The target was a ThiS family protein from Haloplanus: MDLTVYGPLRSATGEKRVSVDPAEETVAGVIDAFVDAYPRAESHLVDDDGALRPSVRVTVDGERAALDDDCPADAEVALFPAMRGGNGA

The starting nanobody, numbered sequentially like the target, was: QVQLVESGGGLAKPGGSLRLSCVATGTLFGIDAMGWYRQAPGKDRELVAEIDFDGGTLYADSVKGRFTISRDDAKNAVYLQMSDLKSEDTAVYYCNIETISDTRYGIIVTEYWGQGTRVTVSS

Backbone model:
């Protein structure tokens, strides 16, 4: 599963693109695998309760996705930890 | 129309210092990352340094400890302080600003590039 990361996630990964192997083929499964691989990224994506922060956006093959959406192994996923588009859109 | 204006390049000796500056003209919304890439003759463009909106930085291994990136959001500017320059730092350096917009039609990522400023390090 290939991920493109933005914002502070890049300093947590050291790279703009990374690969993870989620246990479940869902967006939530992808995020769990990513945080397990890159623990320093966790606070940018989830709050203290483990819920996805409201400013976070996820796309699957270029389309906006929710945590329970399917995420096939060959999908291209992007993680946006702080979305400024609403403020500048 | 947005333009990135680079300055500060030129000729330096090994061990010397240069400071690159890049200022965006026009209005930019949704600035996420600002950074510097370089391209030496016969090589691919490579990331040198990047700084995100929270001040987190990313450096190429070849420049760690020698280069420092910073940004000034009030001026839409990004800077690269280059110290302990080496001949292998000779390249055209490109400013890059990446913006992200969350629109009703989707998430749009846009990259802006400067025209480049040449850095030459030689005896």
């Amino acid at each position: 599963m290939d991920l493109t990361v933005y914002g502070p996630l890049r300093s947590a990964t050291g790279e703009k693109r990374v690969s993870v192997d989620p246990a479940e083929e869902t967006v939530a499964g992808v995020i769990d695998a990513f945080v397990d691989a890159y623990p320093r990224a966790e606070s940018h994506l989830v709050d203290d309760d483990g819920a996805l922060r409201p400013s976070v956006r996820v796309t699957v093959d270029g389309e906006r996705a929710a945590l329970d959406d399917d995420c096939p192994a060959d999908a291209e996923v992007a993680l946006f930890p702080a979305m400024r588009g609403g403020n500048g859109a | 129309q947005v333009q990135l204006v680079e300055s500060g390049g030129g000729l330096a000796k090994p061990g010397g210092s240069l400071r690159l500056s890049c200022v965006a003209t026009g209005t930019l919304f949704g600035i996420d990352a600002m950074g510097w890439y370089r391209q030496a003759p016969g090589k691919d463009r490579e990331l040198v340094a990047e700084i995100d909106f929270d001040g987190g930085t990313l450096y190429a291994d070849s420049v760690k400890g020698r280069f420092t990136i910073s940004r000034d959001d009030a001026k839409n500017a990004v800077y690269l302080q280059m110290s302990d320059l080496k001949s292998e730092d000779t390249a055209v350096y490109y400013c890059n600003i990446e913006t992200i917009s969350d629109t009703r039609y989707g998430i749009i990522v846009t990259e802006y590039w400067g025209q480049g400023t040449r850095v030459t390090v030689s005896s």

All structures and binding outcomes here come from computation, not measurement.

## Trial 1: Position 54

The substitution Asp54Ala in the binder's CDR2 raised predicted affinity. Aspartate had rested against target Pro8, whereas alanine only grazed it. Removing a charge beside a nonpolar ring may have mattered more than the lost contact. This design became the parent.

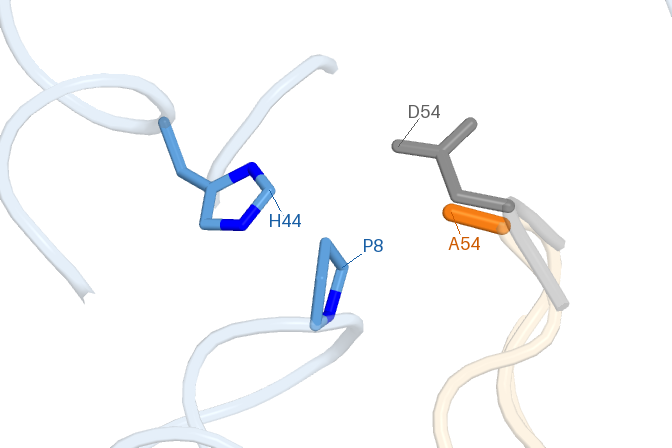
Asp54Ala near target Pro8 and His44, with the old side chain gray, the new one orange and target residues blue. Each close-up shows one of several predicted models, with close polar atoms joined by dashes; the text goes by what most predictions agree on, which may be fewer bonds.

## Trial 2: All three loops

Ala33Met, Thr57Ile, Gly106Ala and Ile107Tyr together scored far below the parent. No reliable binding pose emerged. Binder Ile107 had nestled against target Arg57, Thr59, Phe80 and Met83, so tyrosine may have been too bulky there, though its effect was not isolated.

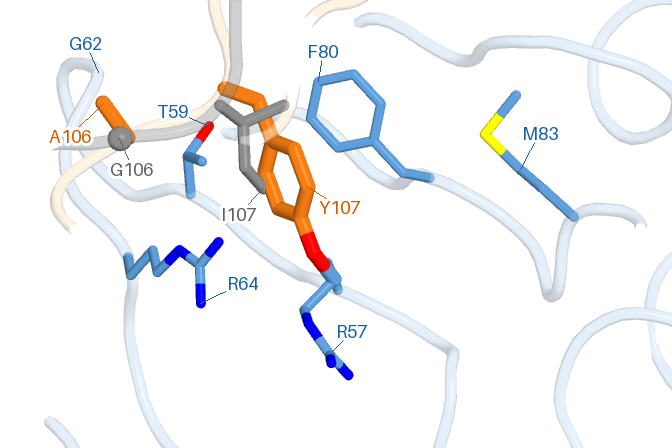
Ile107Tyr and Gly106Ala with target Arg57, Thr59, Arg64 and Phe80.

## Trial 3: Position 52

Asp52Gly was predicted to diminish binding. The aspartate had lain against target Gly7 and Pro8, while glycine kept no lasting contact. Losing the side chain probably cost that fit and may also have loosened CDR2.

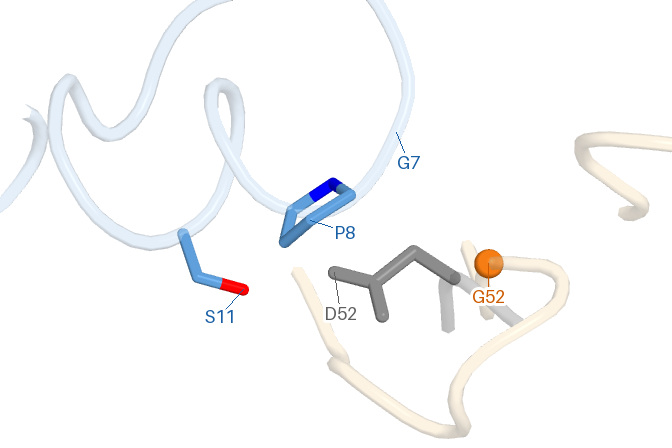
Asp52Gly beside target Gly7, Pro8 and Ser11.

## Trial 4: Length and charge

With Glu50Asp, Asp52Glu, Ile107Lys and Val109Ala, predicted affinity fell sharply. The binder could not be placed with confidence. In the parent, binder Glu50 formed salt bridges with target Arg10 and Lys16, and binder Ile107 and Val109 covered target Phe80. Adding charge and removing nonpolar surface by that ring was one plausible cause.

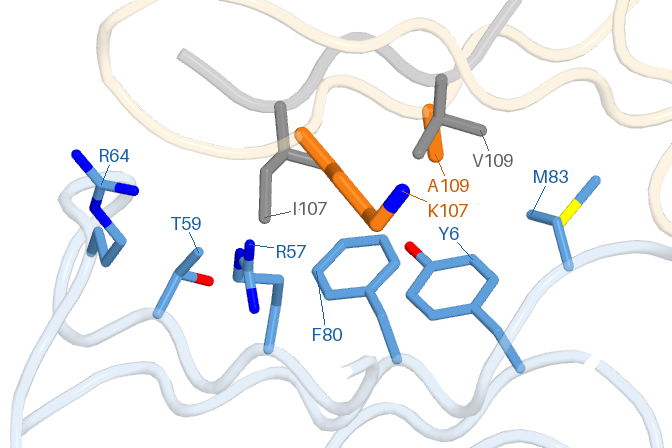
Ile107Lys and Val109Ala near target Tyr6, Arg57, Thr59 and Phe80.

## Trial 5: Position 50 and CDR3

Glu50Asn, Arg104Tyr, Gly106Thr and Ile107Val were predicted to stabilize the complex, and all were carried forward.

Binder Asn50 traded glutamate's salt bridges for a hydrogen bond and close contact with target Arg10. The binder's Tyr37 switched its hydrogen bond from target Lys16 to that arginine, which lost its salt bridge to binder Glu98. In CDR3, Thr106 gained a hydrogen bond to the backbone of target Gly62, Val107 kept isoleucine's contacts except target Met83, and Tyr104 only brushed target Arg64, as arginine had. The new hydrogen bonds may have helped, but no single substitution could be credited.

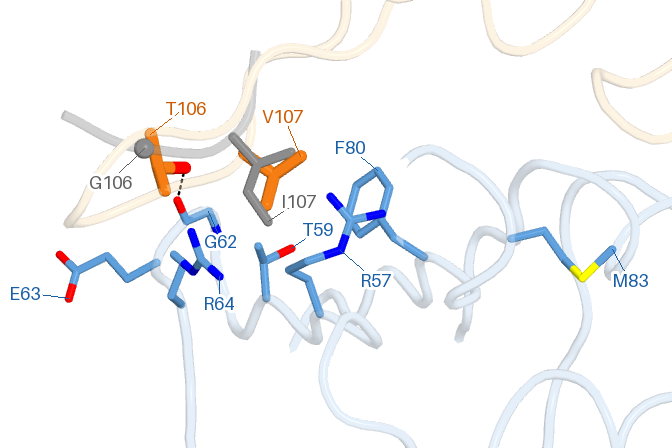
Ile107Val and Gly106Thr with target Arg57, Thr59, Gly62, Arg64 and Phe80.

## Trial 6: Aromatic rings

Predicted affinity dropped steeply with Asp52Ala, Phe53Tyr, Ile100Phe and Tyr104Phe. Binder Phe53 had spanned target Gly7, Pro8, Pro81, Met83 and Arg84, but tyrosine retained only Arg84. Binder Ala52 also lost target Pro8. Although binder Phe100 added target Met83, that apparently could not make up for the contacts CDR2 had lost.

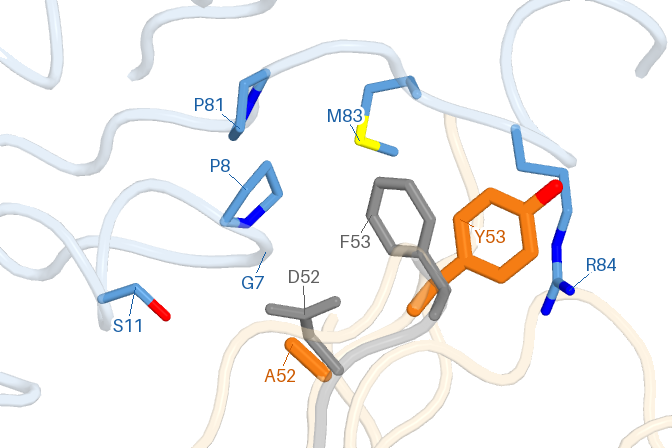
Phe53Tyr and Asp52Ala near target Gly7, Pro8, Pro81, Met83 and Arg84.

## Trial 7: Revisiting positions 50 and 106

Gly30Asn, Asn50Glu, Asp102Glu and Thr106Gly scored far below the parent. Binder Glu50 regained its salt bridges, and binder Glu102 paired with target Arg64 as well as Arg57. However, the hydrogen bonds from binder Thr106 to target Gly62 and from binder Tyr37 to target Arg10 disappeared. Charged groups are costly to take out of water, which may be why extra salt bridges did not compensate.

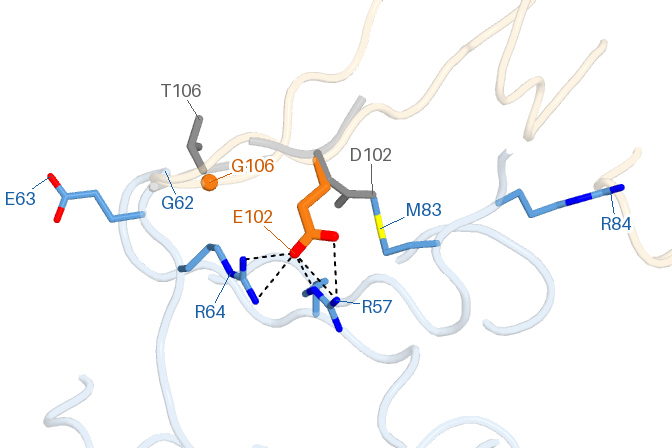
Asp102Glu and Thr106Gly beside target Arg57, Gly62 and Arg64.

## Trial 8: CDR1 and position 107

Gly30Asn, Asp32Asn, Ala33Ser and Val107Ile were predicted to destabilize the complex greatly. Binder Asn32 kept the hydrogen bond to target Gly7 and added contact with target Tyr6, while isoleucine met the same partners as valine. The unchanged binder Asn50 lost its hold on target Arg10, a possible cause that the substituted residues' own contacts did not explain.

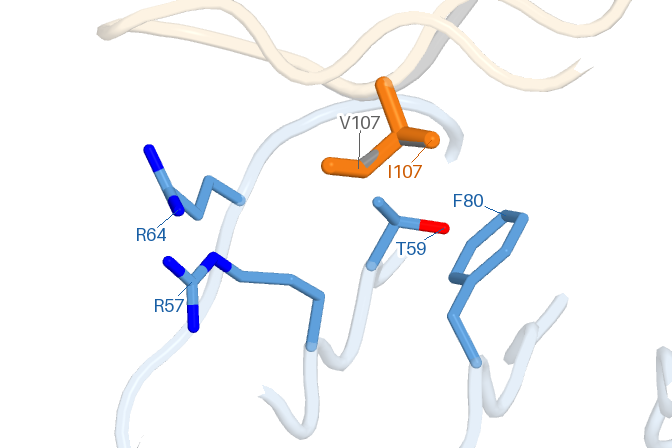
Val107Ile with target Arg57, Thr59, Arg64 and Phe80.

## Trial 9: Polar side chains

Ile31Asn, Phe53Asn, Ile100Thr and Thr106Arg brought a large fall in predicted affinity. Binder Asn53 merely grazed target Pro8, binder Thr100 lost target Tyr6, and the hydrogen bonds to target Gly7 and Gly62 vanished. Binder Asn31 did reach target Met83, but the small polar residues at 53 and 100 probably left too much nonpolar surface uncovered.

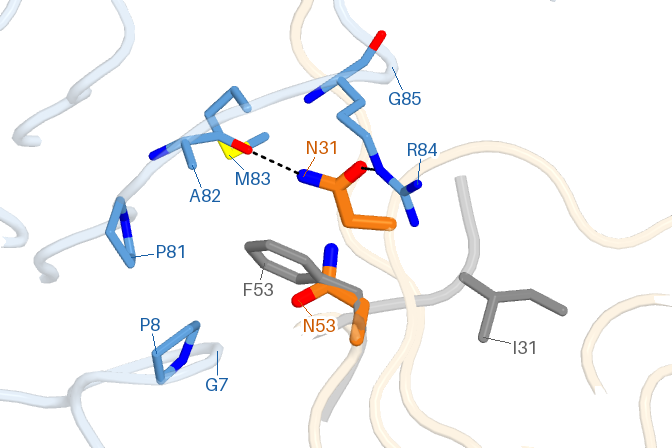
Phe53Asn and Ile31Asn near target Gly7, Pro8, Pro81 and Met83.

## Trial 10: Along CDR3

The combination of Asp102Gln, Thr103Trp, Tyr105Asn and Val107Phe was predicted to diminish binding severely. Neutral glutamine gave up the salt bridge to target Arg57, and binder positions 103 and 106 lost their hydrogen bonds to target Arg64 and Gly62, respectively. Binder Phe107 added target Met83, but the bulkier loop seemed to fit its polar partners less well.

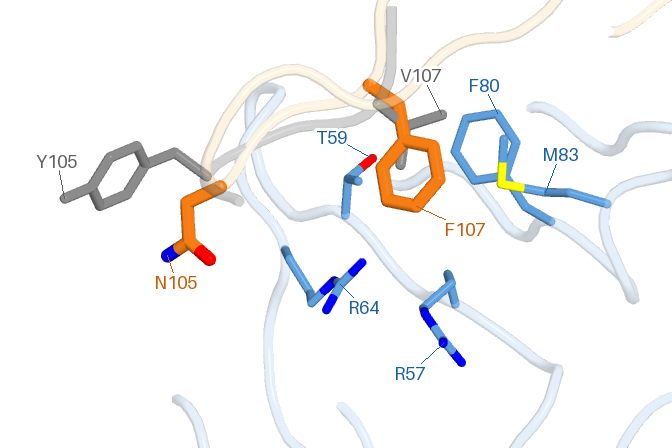
Val107Phe and Tyr105Asn with target Arg57, Arg64, Phe80 and Met83.

## Trial 11: Position 98

Glu98Asp alone scored far below the parent. Both acids formed a salt bridge with target Lys16, and binder Glu111 gained one too, so the contacts did not explain the drop. Glutamate's longer reach may have allowed better geometry.

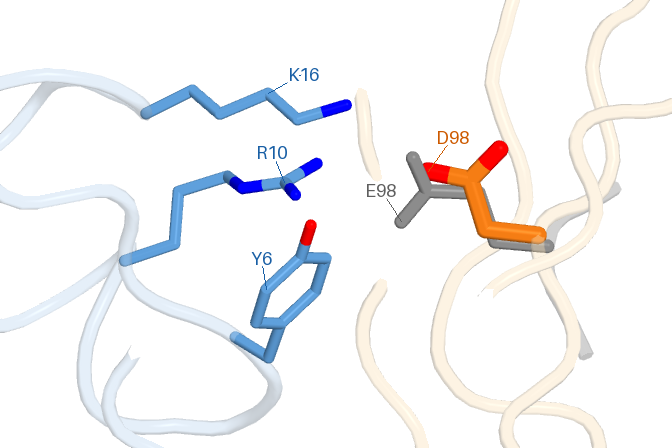
Glu98Asp beside target Tyr6, Arg10 and Lys16.

## Trial 12: CDR2 and CDR3

After Phe53Leu, Gly56Asp, Ser101Pro and Val107Asp, predicted affinity plunged. Without a dependable pose, the cause remained uncertain. Binder Asp107 would have put a charge against target Phe80, leucine removed the aromatic ring beside target Pro8 and Pro81, and proline could have distorted CDR3.

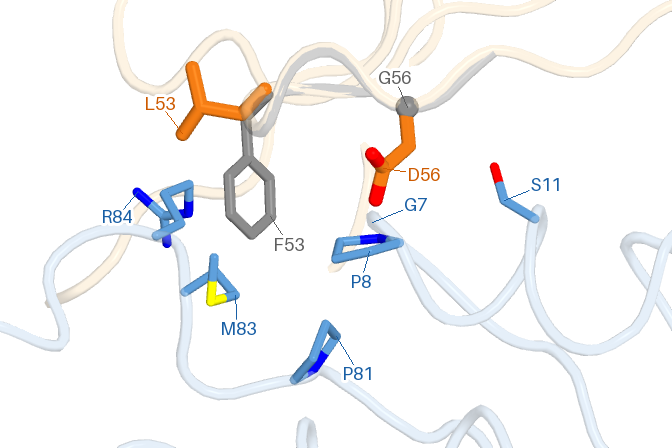
Phe53Leu and Gly56Asp, laid onto the parent's pose, near target Pro8, Ser11, Pro81 and Met83.

## Trial 13: Larger side chains

Asp52Phe, Ala54Met, Gly56Gln and Val107Leu were predicted to destabilize the complex substantially. Binder Phe52 added contacts with target Arg10 and Ser11, but neighboring Phe53 lost target Gly7 and Pro81, suggesting that the extra bulk displaced CDR2. Binder Met54 made no stable contact, and binder Leu107 lost target Thr59.

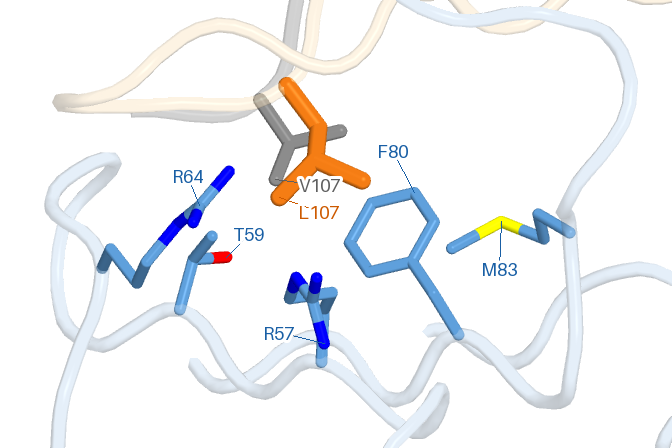
Val107Leu with target Arg57, Thr59 and Phe80.

## Trial 14: Positions 32, 50, 58 and 107

The variant carrying Asp32Pro, Asn50Glu, Leu58Ile and Val107Ile scored far below the parent. Proline lost the hydrogen bond to target Gly7, and binder Ile58 only skimmed target Arg10 and Gly14, where leucine had sat snugly. Binder Ile107 matched valine's contacts. As in trial 7, restoring binder Glu50 coincided with binder Tyr37 leaving target Arg10, which may have contributed.

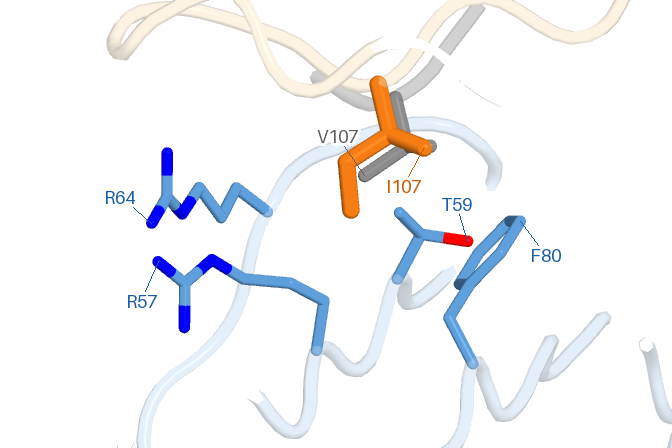
Val107Ile near target Arg57, Thr59, Arg64 and Phe80.

## Trial 15: Positions 29, 33, 57 and 105

Phe29Asn, Ala33Ser, Thr57Lys and Tyr105His were predicted to boost binding, giving a new parent. Binder positions 29 and 33 had no persistent contact before or after, position 57 still grazed target Ser11, and binder His105 preserved the backbone-to-backbone hydrogen bond with target Arg64. Binder Asp32 newly leaned against target Tyr6, but the contacts otherwise offered little explanation.

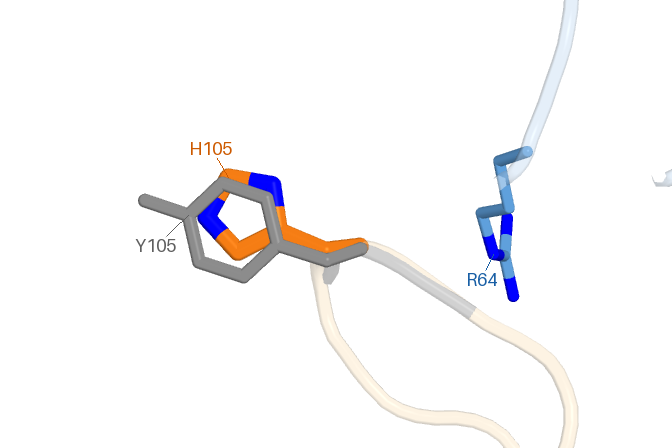
Tyr105His beside target Arg64.

## Trial 16: Side-chain size in CDR3

With Ile100Gly, Thr106Val, Val107Ala and Val109Phe, predicted affinity fell heavily. No convincing pose was found. Binder Ile100, Val107 and Val109 had clustered around target Phe80, so shrinking two and enlarging the third probably spoiled their fit. Binder Val106 also lacked threonine's hydroxyl for bonding to target Gly62.

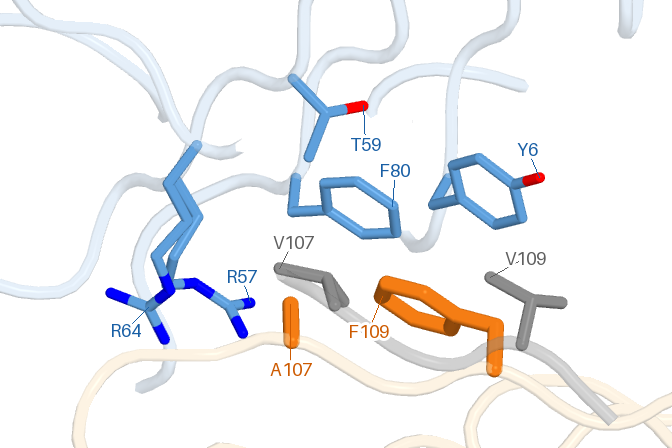
Val109Phe and Val107Ala, laid onto the parent's pose, with target Tyr6, Arg57, Thr59 and Phe80.

## What the predictions favor

The best design combined the substitutions of trials 1, 5 and 15 and scored far above the start, with a confidently predicted interface: QVQLVESGGGLAKPGGSLRLSCVATGTLNGIDSMGWYRQAPGKDRELVANIDFAGGKLYADSVKGRFTISRDDAKNAVYLQMSDLKSEDTAVYYCNIETISDTYHTVIVTEYWGQGTRVTVSS

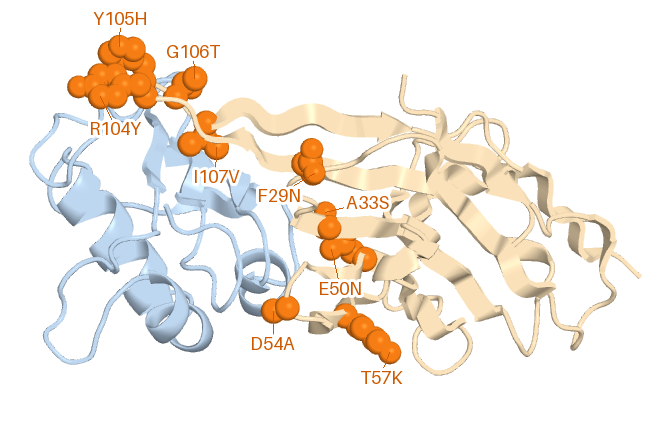
The final complex, with the target pale blue, the binder pale orange and side chains that differ from the start as orange spheres.

The predictions favor two nonpolar contact areas. Binder Phe53 covers target Gly7, Pro8, Pro81 and Met83, while the branched aliphatic side chains of binder Ile100, Val107 and Val109 cover the surface around target Tyr6 and Phe80.

Around these, they favor precisely placed polar groups: binder Asn50 and Tyr37 at target Arg10, with binder Leu58 alongside; binder Asp32 at target Gly7; binder Asp102 between target Arg57 and Arg64; and binder Thr106 at target Gly62, with the CDR3 backbone bonding to target Arg64.

Single substitutions give the clearest binder preferences: alanine over aspartate at 54, aspartate over glycine at 52, and glutamate over aspartate at 98, facing target Lys16. The combined trials argue, less directly, against replacing binder Phe53, shrinking Ile100, crowding CDR2, or putting a charged or aromatic residue at 107. Extra salt bridges alone were no guarantee of higher predicted affinity.